Minibinder mutations against a Microbotryum thioesterase domain-containing protein

The binder covers an exposed strand of a thioesterase domain-containing protein from Microbotryum, together with a neighbouring helix and a small aromatic patch near one end of that strand. All structures and outcomes here are computed, not measured in an assay.

Target sequence: MTAIVPYGVVYPEKYHADRKAATEIATQLGFKEETFIEVTVQWGDQDPNVHLNNAMYYKYLEAGRGAYVRSITRKLDAPTAKAINQGAQGRGLVVGQVMNRFERPVYAPDHLLIAHRATQVAKKKFVLTSVIVSFDQRARVCSGEAIMVGFDYDNHKGAELPNGLYPLIEREISDAAQTIAAAQGSKAKL

Starting binder, 63 residues: MNIEVFYENGFYYVQATIEYYSSKGYLVTDFAERKSIDKEEVPKIVEEIIEYFEKILEEEEEQ

The binder's third strand pairs with the target's, with backbone hydrogen bonds from binder Thr29, Phe31, Glu33 and Lys35 to target Phe102, Asn100, Val98 and Gly96, respectively. Each candidate is built on, and compared with, the template, meaning the best design so far. Mutations always refer to the binder.

Owing to p.Lys35Ile, the predicted complex weakens sharply. Lys35, at the end of the pairing strand, lies against target Val95 and Gly96 and hydrogen-bonds to the Val95 backbone. Isoleucine has no side-chain donor, but the candidate yields no reliable bound structure, so the cause is uncertain. The template is unchanged.

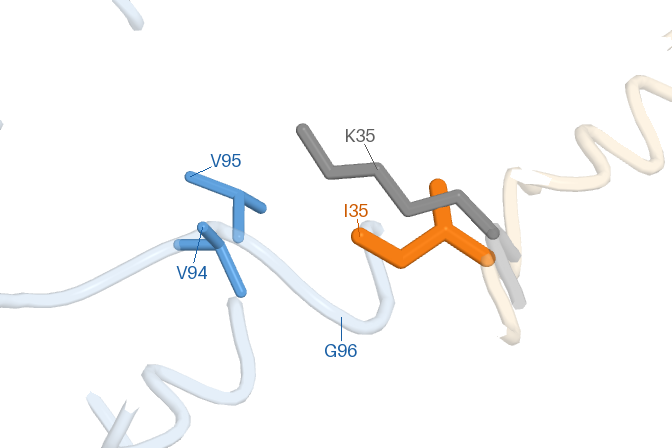
The site of p.Lys35Ile with target Val94, Val95 and Gly96, with the old side chain in gray, the new one in orange and target residues in blue. The close-ups each come from a single predicted structure, whose polar contacts are dashed; only those that persist from model to model count as bonds in the text.

With mutant p.Tyr13Val, predicted target binding is enhanced. Neither residue at this second-strand position keeps steady contact with the target, and Lys35 actually loses its contacts with target Val95. Valine favors strands and may help the binder's fold, but the contacts do not explain the gain. This candidate becomes the template.

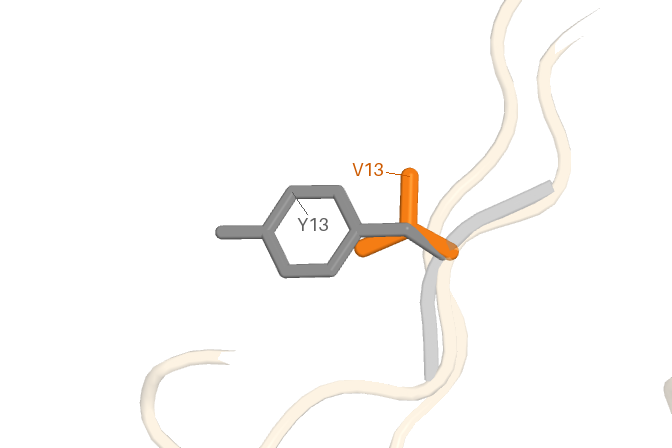
The site of p.Tyr13Val, with no target residue near enough to draw.

The modelled grip of the p.Ile37Tyr variant on the target loosens. In the loop after the pairing strand, Ile37 rests against target Phe151 and His156, whereas tyrosine reaches only His156. A long, flat ring seems to fit this patch less well than a compact aliphatic group. Ile37 stays.

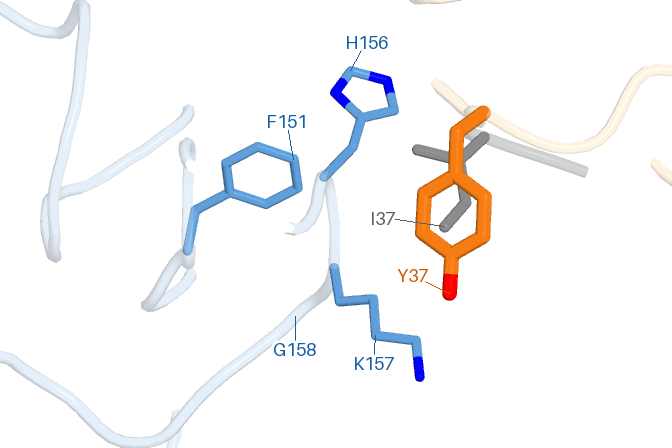
The site of p.Ile37Tyr with target Phe151, His156, Lys157 and Gly158.

Relative to the template, p.Tyr20Pro, p.Phe31Ile and p.Ile37Glu together make the predicted interaction much weaker. No dependable placement of the binder emerges. In the template, Tyr20 hydrogen-bonds to target Arg101, Phe31 meets target Tyr58 and Val98, and Ile37 covers the aromatic patch. Proline could disrupt the second strand, isoleucine removes a central ring, and glutamate brings charge to a nonpolar contact. Their effects cannot be separated, and none is kept.

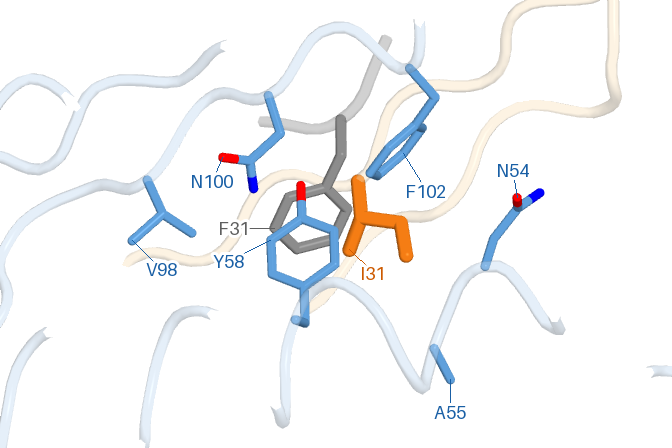
The site of p.Phe31Ile with target Asn54, Tyr58, Val98, Asn100 and Phe102.

With p.Arg34Ile, p.Lys35Ile and p.Ile37Leu combined, affinity is predicted to increase. Ile34 keeps arginine's contact with target Gln97, Ile35 retains the backbone bond to Gly96 and also nestles against it, and Leu37 still touches Phe151 and His156. Branched, strand-favoring residues may steady the pairing, though no single mutation can take the credit. Since p.Lys35Ile fares badly alone in the starting design, its effect appears to depend on context. All three enter the template.

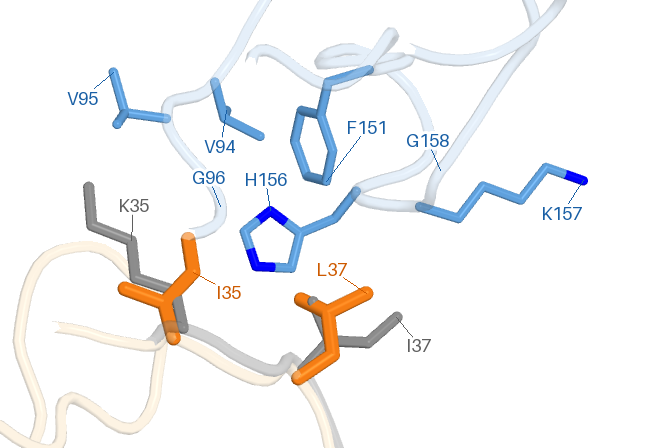
The sites of p.Ile37Leu and p.Lys35Ile with target Val95, Gly96, Phe151 and His156.

After p.Ala32Met, the modelled complex holds about as well as before. Both residues sit against target Met99 from the middle of the pairing strand. The longer side chain finds no new partner, which suggests that there is room here but little to gain. Ala32 stays.

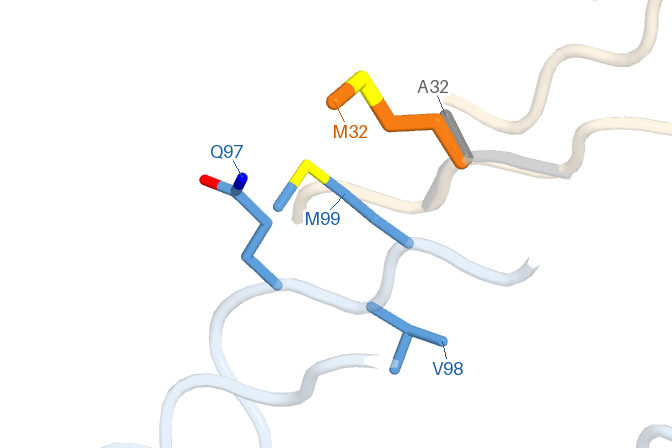
The site of p.Ala32Met with target Gln97, Val98 and Met99.

With mutant p.Phe11Trp, predicted target binding is diminished. Phe11, on the second strand, touches target Val94, Phe151 and His156. Tryptophan keeps the first two but loses His156, and the backbone hydrogen bond from binder Gly10 to His156 also disappears. The larger ring may shift this corner of the binder. Phe11 is retained.

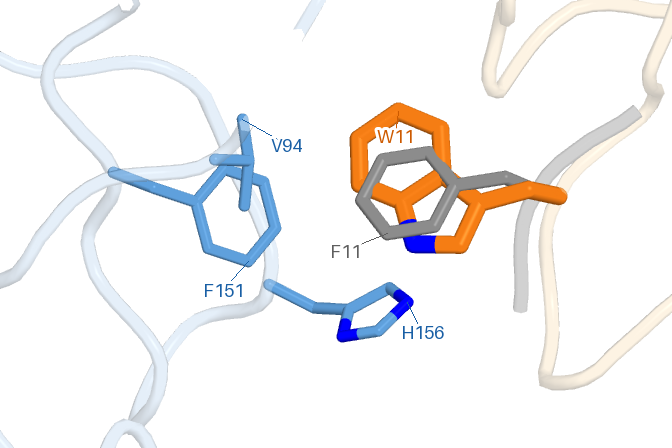
The site of p.Phe11Trp with target Val94, Phe151 and His156.

The computed grip of the variant carrying p.Asp30Asn, p.Ile34Val and p.Glu60Trp loosens. Asn30 still lies against target Arg101 but, being neutral, forfeits aspartate's salt bridge. Val34 keeps the Gln97 contact, and helical position 60 has no steady partner before or after. Elsewhere, binder Phe11 leaves target Val94 and binder Ala32 leaves Met99. The lost charge pair is a plausible cause, though it is not isolated. The template stands.

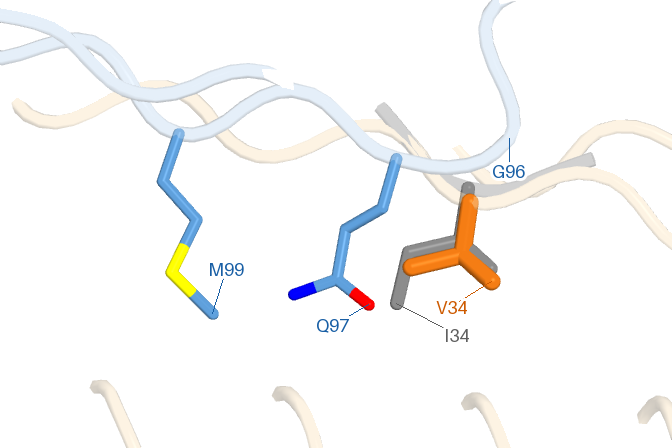
The site of p.Ile34Val with target Gly96, Gln97 and Met99.

Relative to the template, p.Lys24Glu makes the predicted interaction stronger. Position 24 is in the loop before the pairing strand, and neither residue contacts the target consistently, so the contacts offer no explanation. A negative charge may better suit the target's Arg101 and Arg104 at this end of the site. Glu24 joins the template.

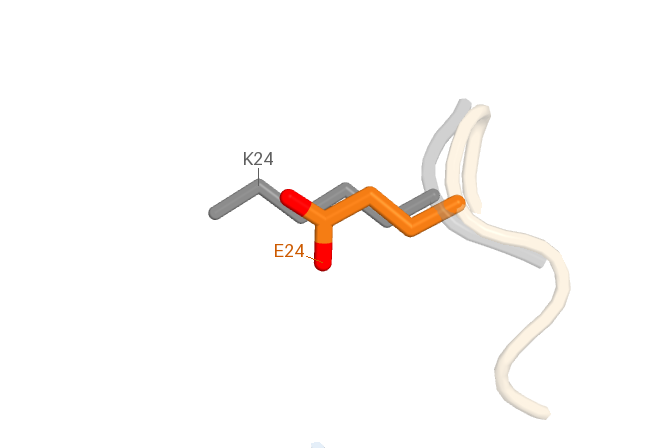
The site of p.Lys24Glu, with no target residue near enough to draw.

When p.Phe11Trp is made in this newer template, affinity is expected to stay about the same. Tryptophan again keeps target Val94 and Phe151 while giving up His156. Binder Gly10 loses its bond to His156, and binder Thr29 no longer rests against target Asn54. The contacts do not show why the cost vanishes this time, but the larger ring helps in neither background. Phe11 stays.

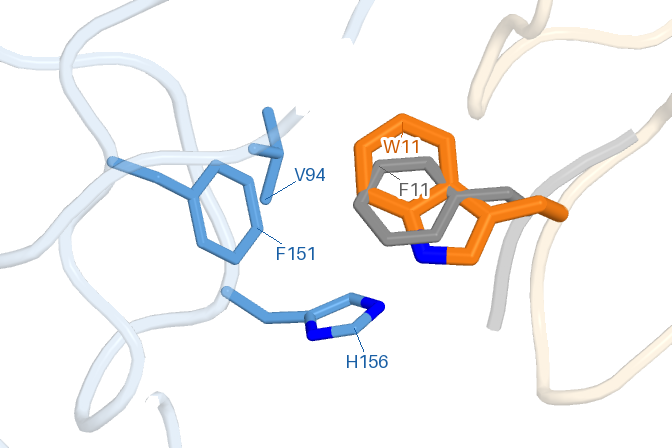
The site of p.Phe11Trp in the Glu24 template, with target Val94, Phe151 and His156.

Owing to p.Ile34Ser, the predicted complex weakens. Ile34 now spans target Gln97 and Met99, and serine exchanges both contacts for a hydrogen bond to Gln97. Binder Leu37 picks up target Lys157, but the Phe11 contact with Val94 and the Ala32 contact with Met99 are lost. A small polar group apparently cannot replace the cover that isoleucine provides. The mutation is dropped.

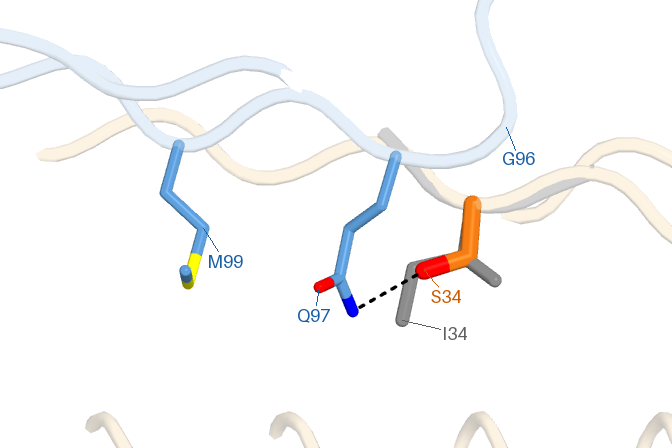
The site of p.Ile34Ser with target Gly96, Gln97 and Met99.

With the triple mutant p.Tyr26Phe, p.Ile34Arg and p.Leu37Lys, predicted binding is greatly diminished. Phe26 keeps tyrosine's contacts with target Arg104 and Pro105. Arg34 gains a hydrogen bond to Gln97 but leaves Met99, while Lys37 bonds to the His156 backbone but leaves Phe151. Binder Phe31 also loses target Phe102. The new polar bonds seem a poor trade for nonpolar contact, although the blame cannot be divided. The template is unchanged.

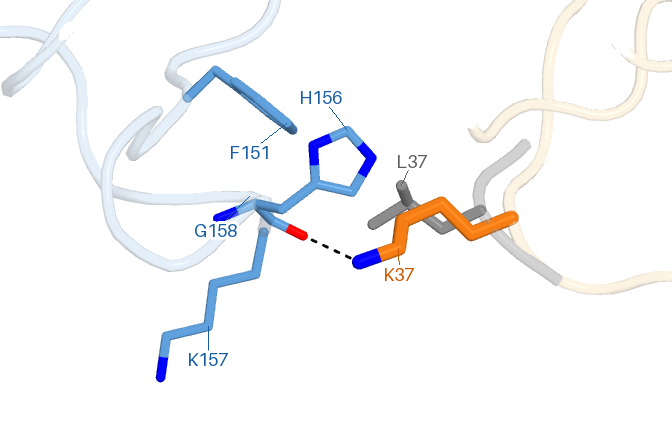
The site of p.Leu37Lys with target Phe151, His156, Lys157 and Gly158.

The modelled grip of the variant with p.Phe31Trp, p.Glu33Arg and p.Leu37Asn loosens sharply. Trp31 keeps phenylalanine's contacts and adds a hydrogen bond to target Tyr58, while Arg33 loses glutamate's bond to that same residue. Asn37 bonds to the His156 backbone but no longer covers Phe151 or His156. Binder Tyr26 gains a bond to target Arg104, and binder Ile34 loses Met99. A polar residue at 37 again accompanies a large loss, without being proven its cause. None is kept.

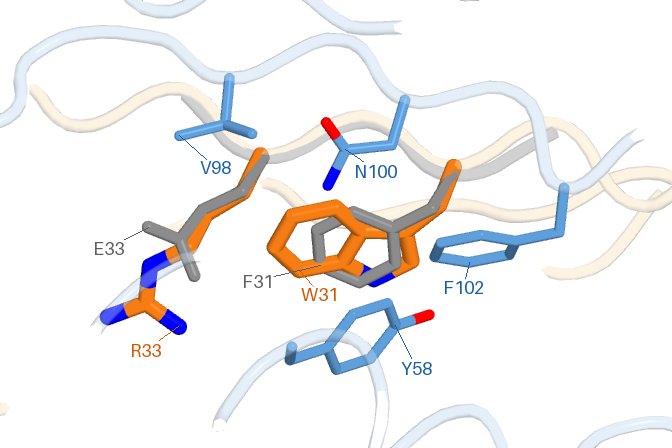
The sites of p.Phe31Trp and p.Glu33Arg with target Tyr58, Val98, Asn100 and Phe102.

Relative to the template, p.Thr29Trp, p.Asp30Gln and p.Ala32Val make the predicted interaction weaker. Trp29 still touches target Asn54 and Phe102 but lacks threonine's hydrogen bond to Asn54. Gln30 stays beside Arg101 without the salt bridge. Val32 keeps the Met99 contact, while binder Ile34 loses it. Removing these well-matched polar interactions probably contributes, though neither is tested alone. The template stands.

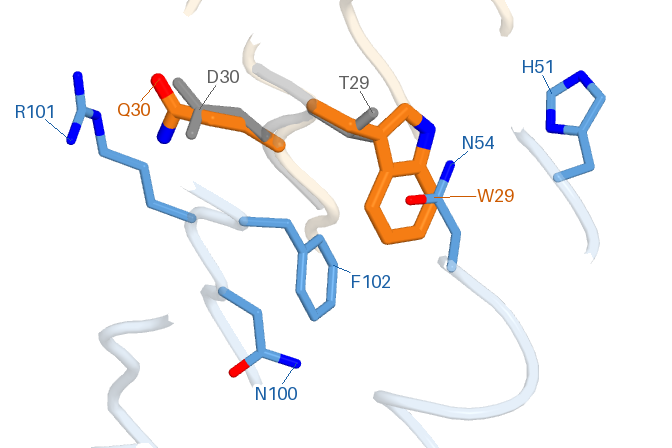
The sites of p.Thr29Trp and p.Asp30Gln with target Asn54, Arg101 and Phe102.

With p.Ser22Asn, affinity is predicted to stay roughly level. Ser22, on the second strand, has no steady partner, whereas asparagine hydrogen-bonds to the target's Glu103 backbone. Binder Glu24 gains a salt bridge with Arg104, and binder Asp30 a bond to the Phe102 backbone. Meanwhile binder Val28 shifts from Arg101 to Phe102, which binder Thr29 no longer rests against. The contacts appear to rearrange without net benefit, and Ser22 stays.

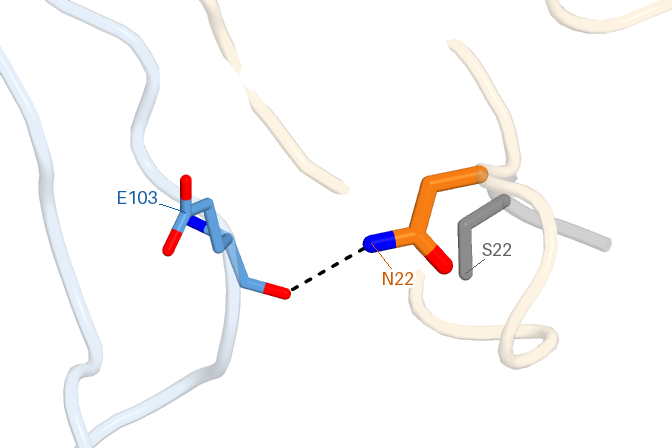
The site of p.Ser22Asn with target Glu103.

After p.Lys55Arg, the modelled complex is essentially as strong as before. The mutation preserves a positive charge on the binder's helix, where neither residue has a lasting target contact. It is not carried forward.

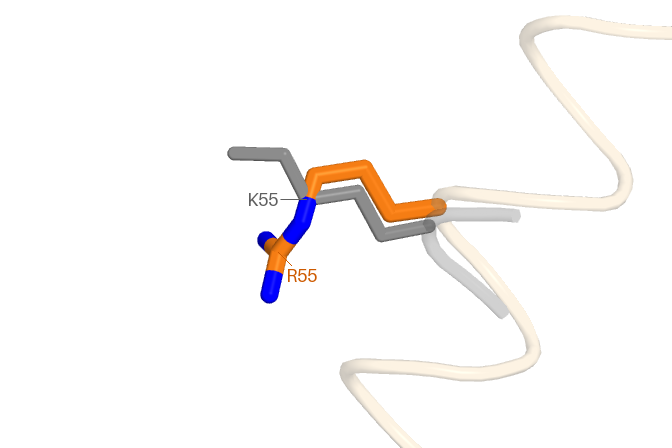
The site of p.Lys55Arg, with no target residue near enough to draw.

The best design carries p.Tyr13Val, p.Lys24Glu, p.Arg34Ile, p.Lys35Ile and p.Ile37Leu. Its interface is modelled with confidence, and its predicted binding is far better than that of the starting design.

Final binder: MNIEVFYENGFYVVQATIEYYSSEGYLVTDFAEIISLDKEEVPKIVEEIIEYFEKILEEEEEQ

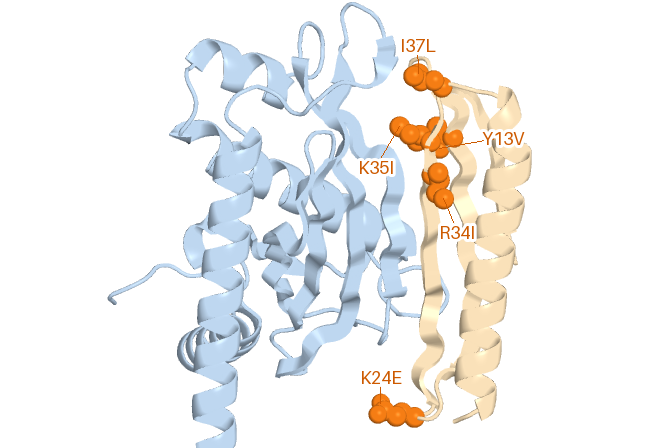
The whole final complex, with the target in pale blue, the binder in pale orange and side chains that differ from the start as orange spheres.

For this target, the predictions favor a binder strand paired along target Gly96 to Phe102, with nonpolar side chains covering the surface around it. The clearest preferences are for leucine or isoleucine at binder position 37, against target Phe151 and His156, and for isoleucine over serine at 34, across Gln97 and Met99. Phenylalanine is sufficient at 11, as is alanine at 32, while isoleucine at 35 succeeds only alongside other mutations. Val13 and Glu24 help without steady target contact.

On evidence from combined mutations only, the predictions also favor keeping binder Phe31 against target Tyr58 and Val98, along with the polar pairs of binder Thr29 with Asn54, Asp30 with Arg101 and Glu33 with Tyr58. They argue against tyrosine or polar residues at 37, against adding bulk for its own sake, and against trading nonpolar cover for an extra hydrogen bond.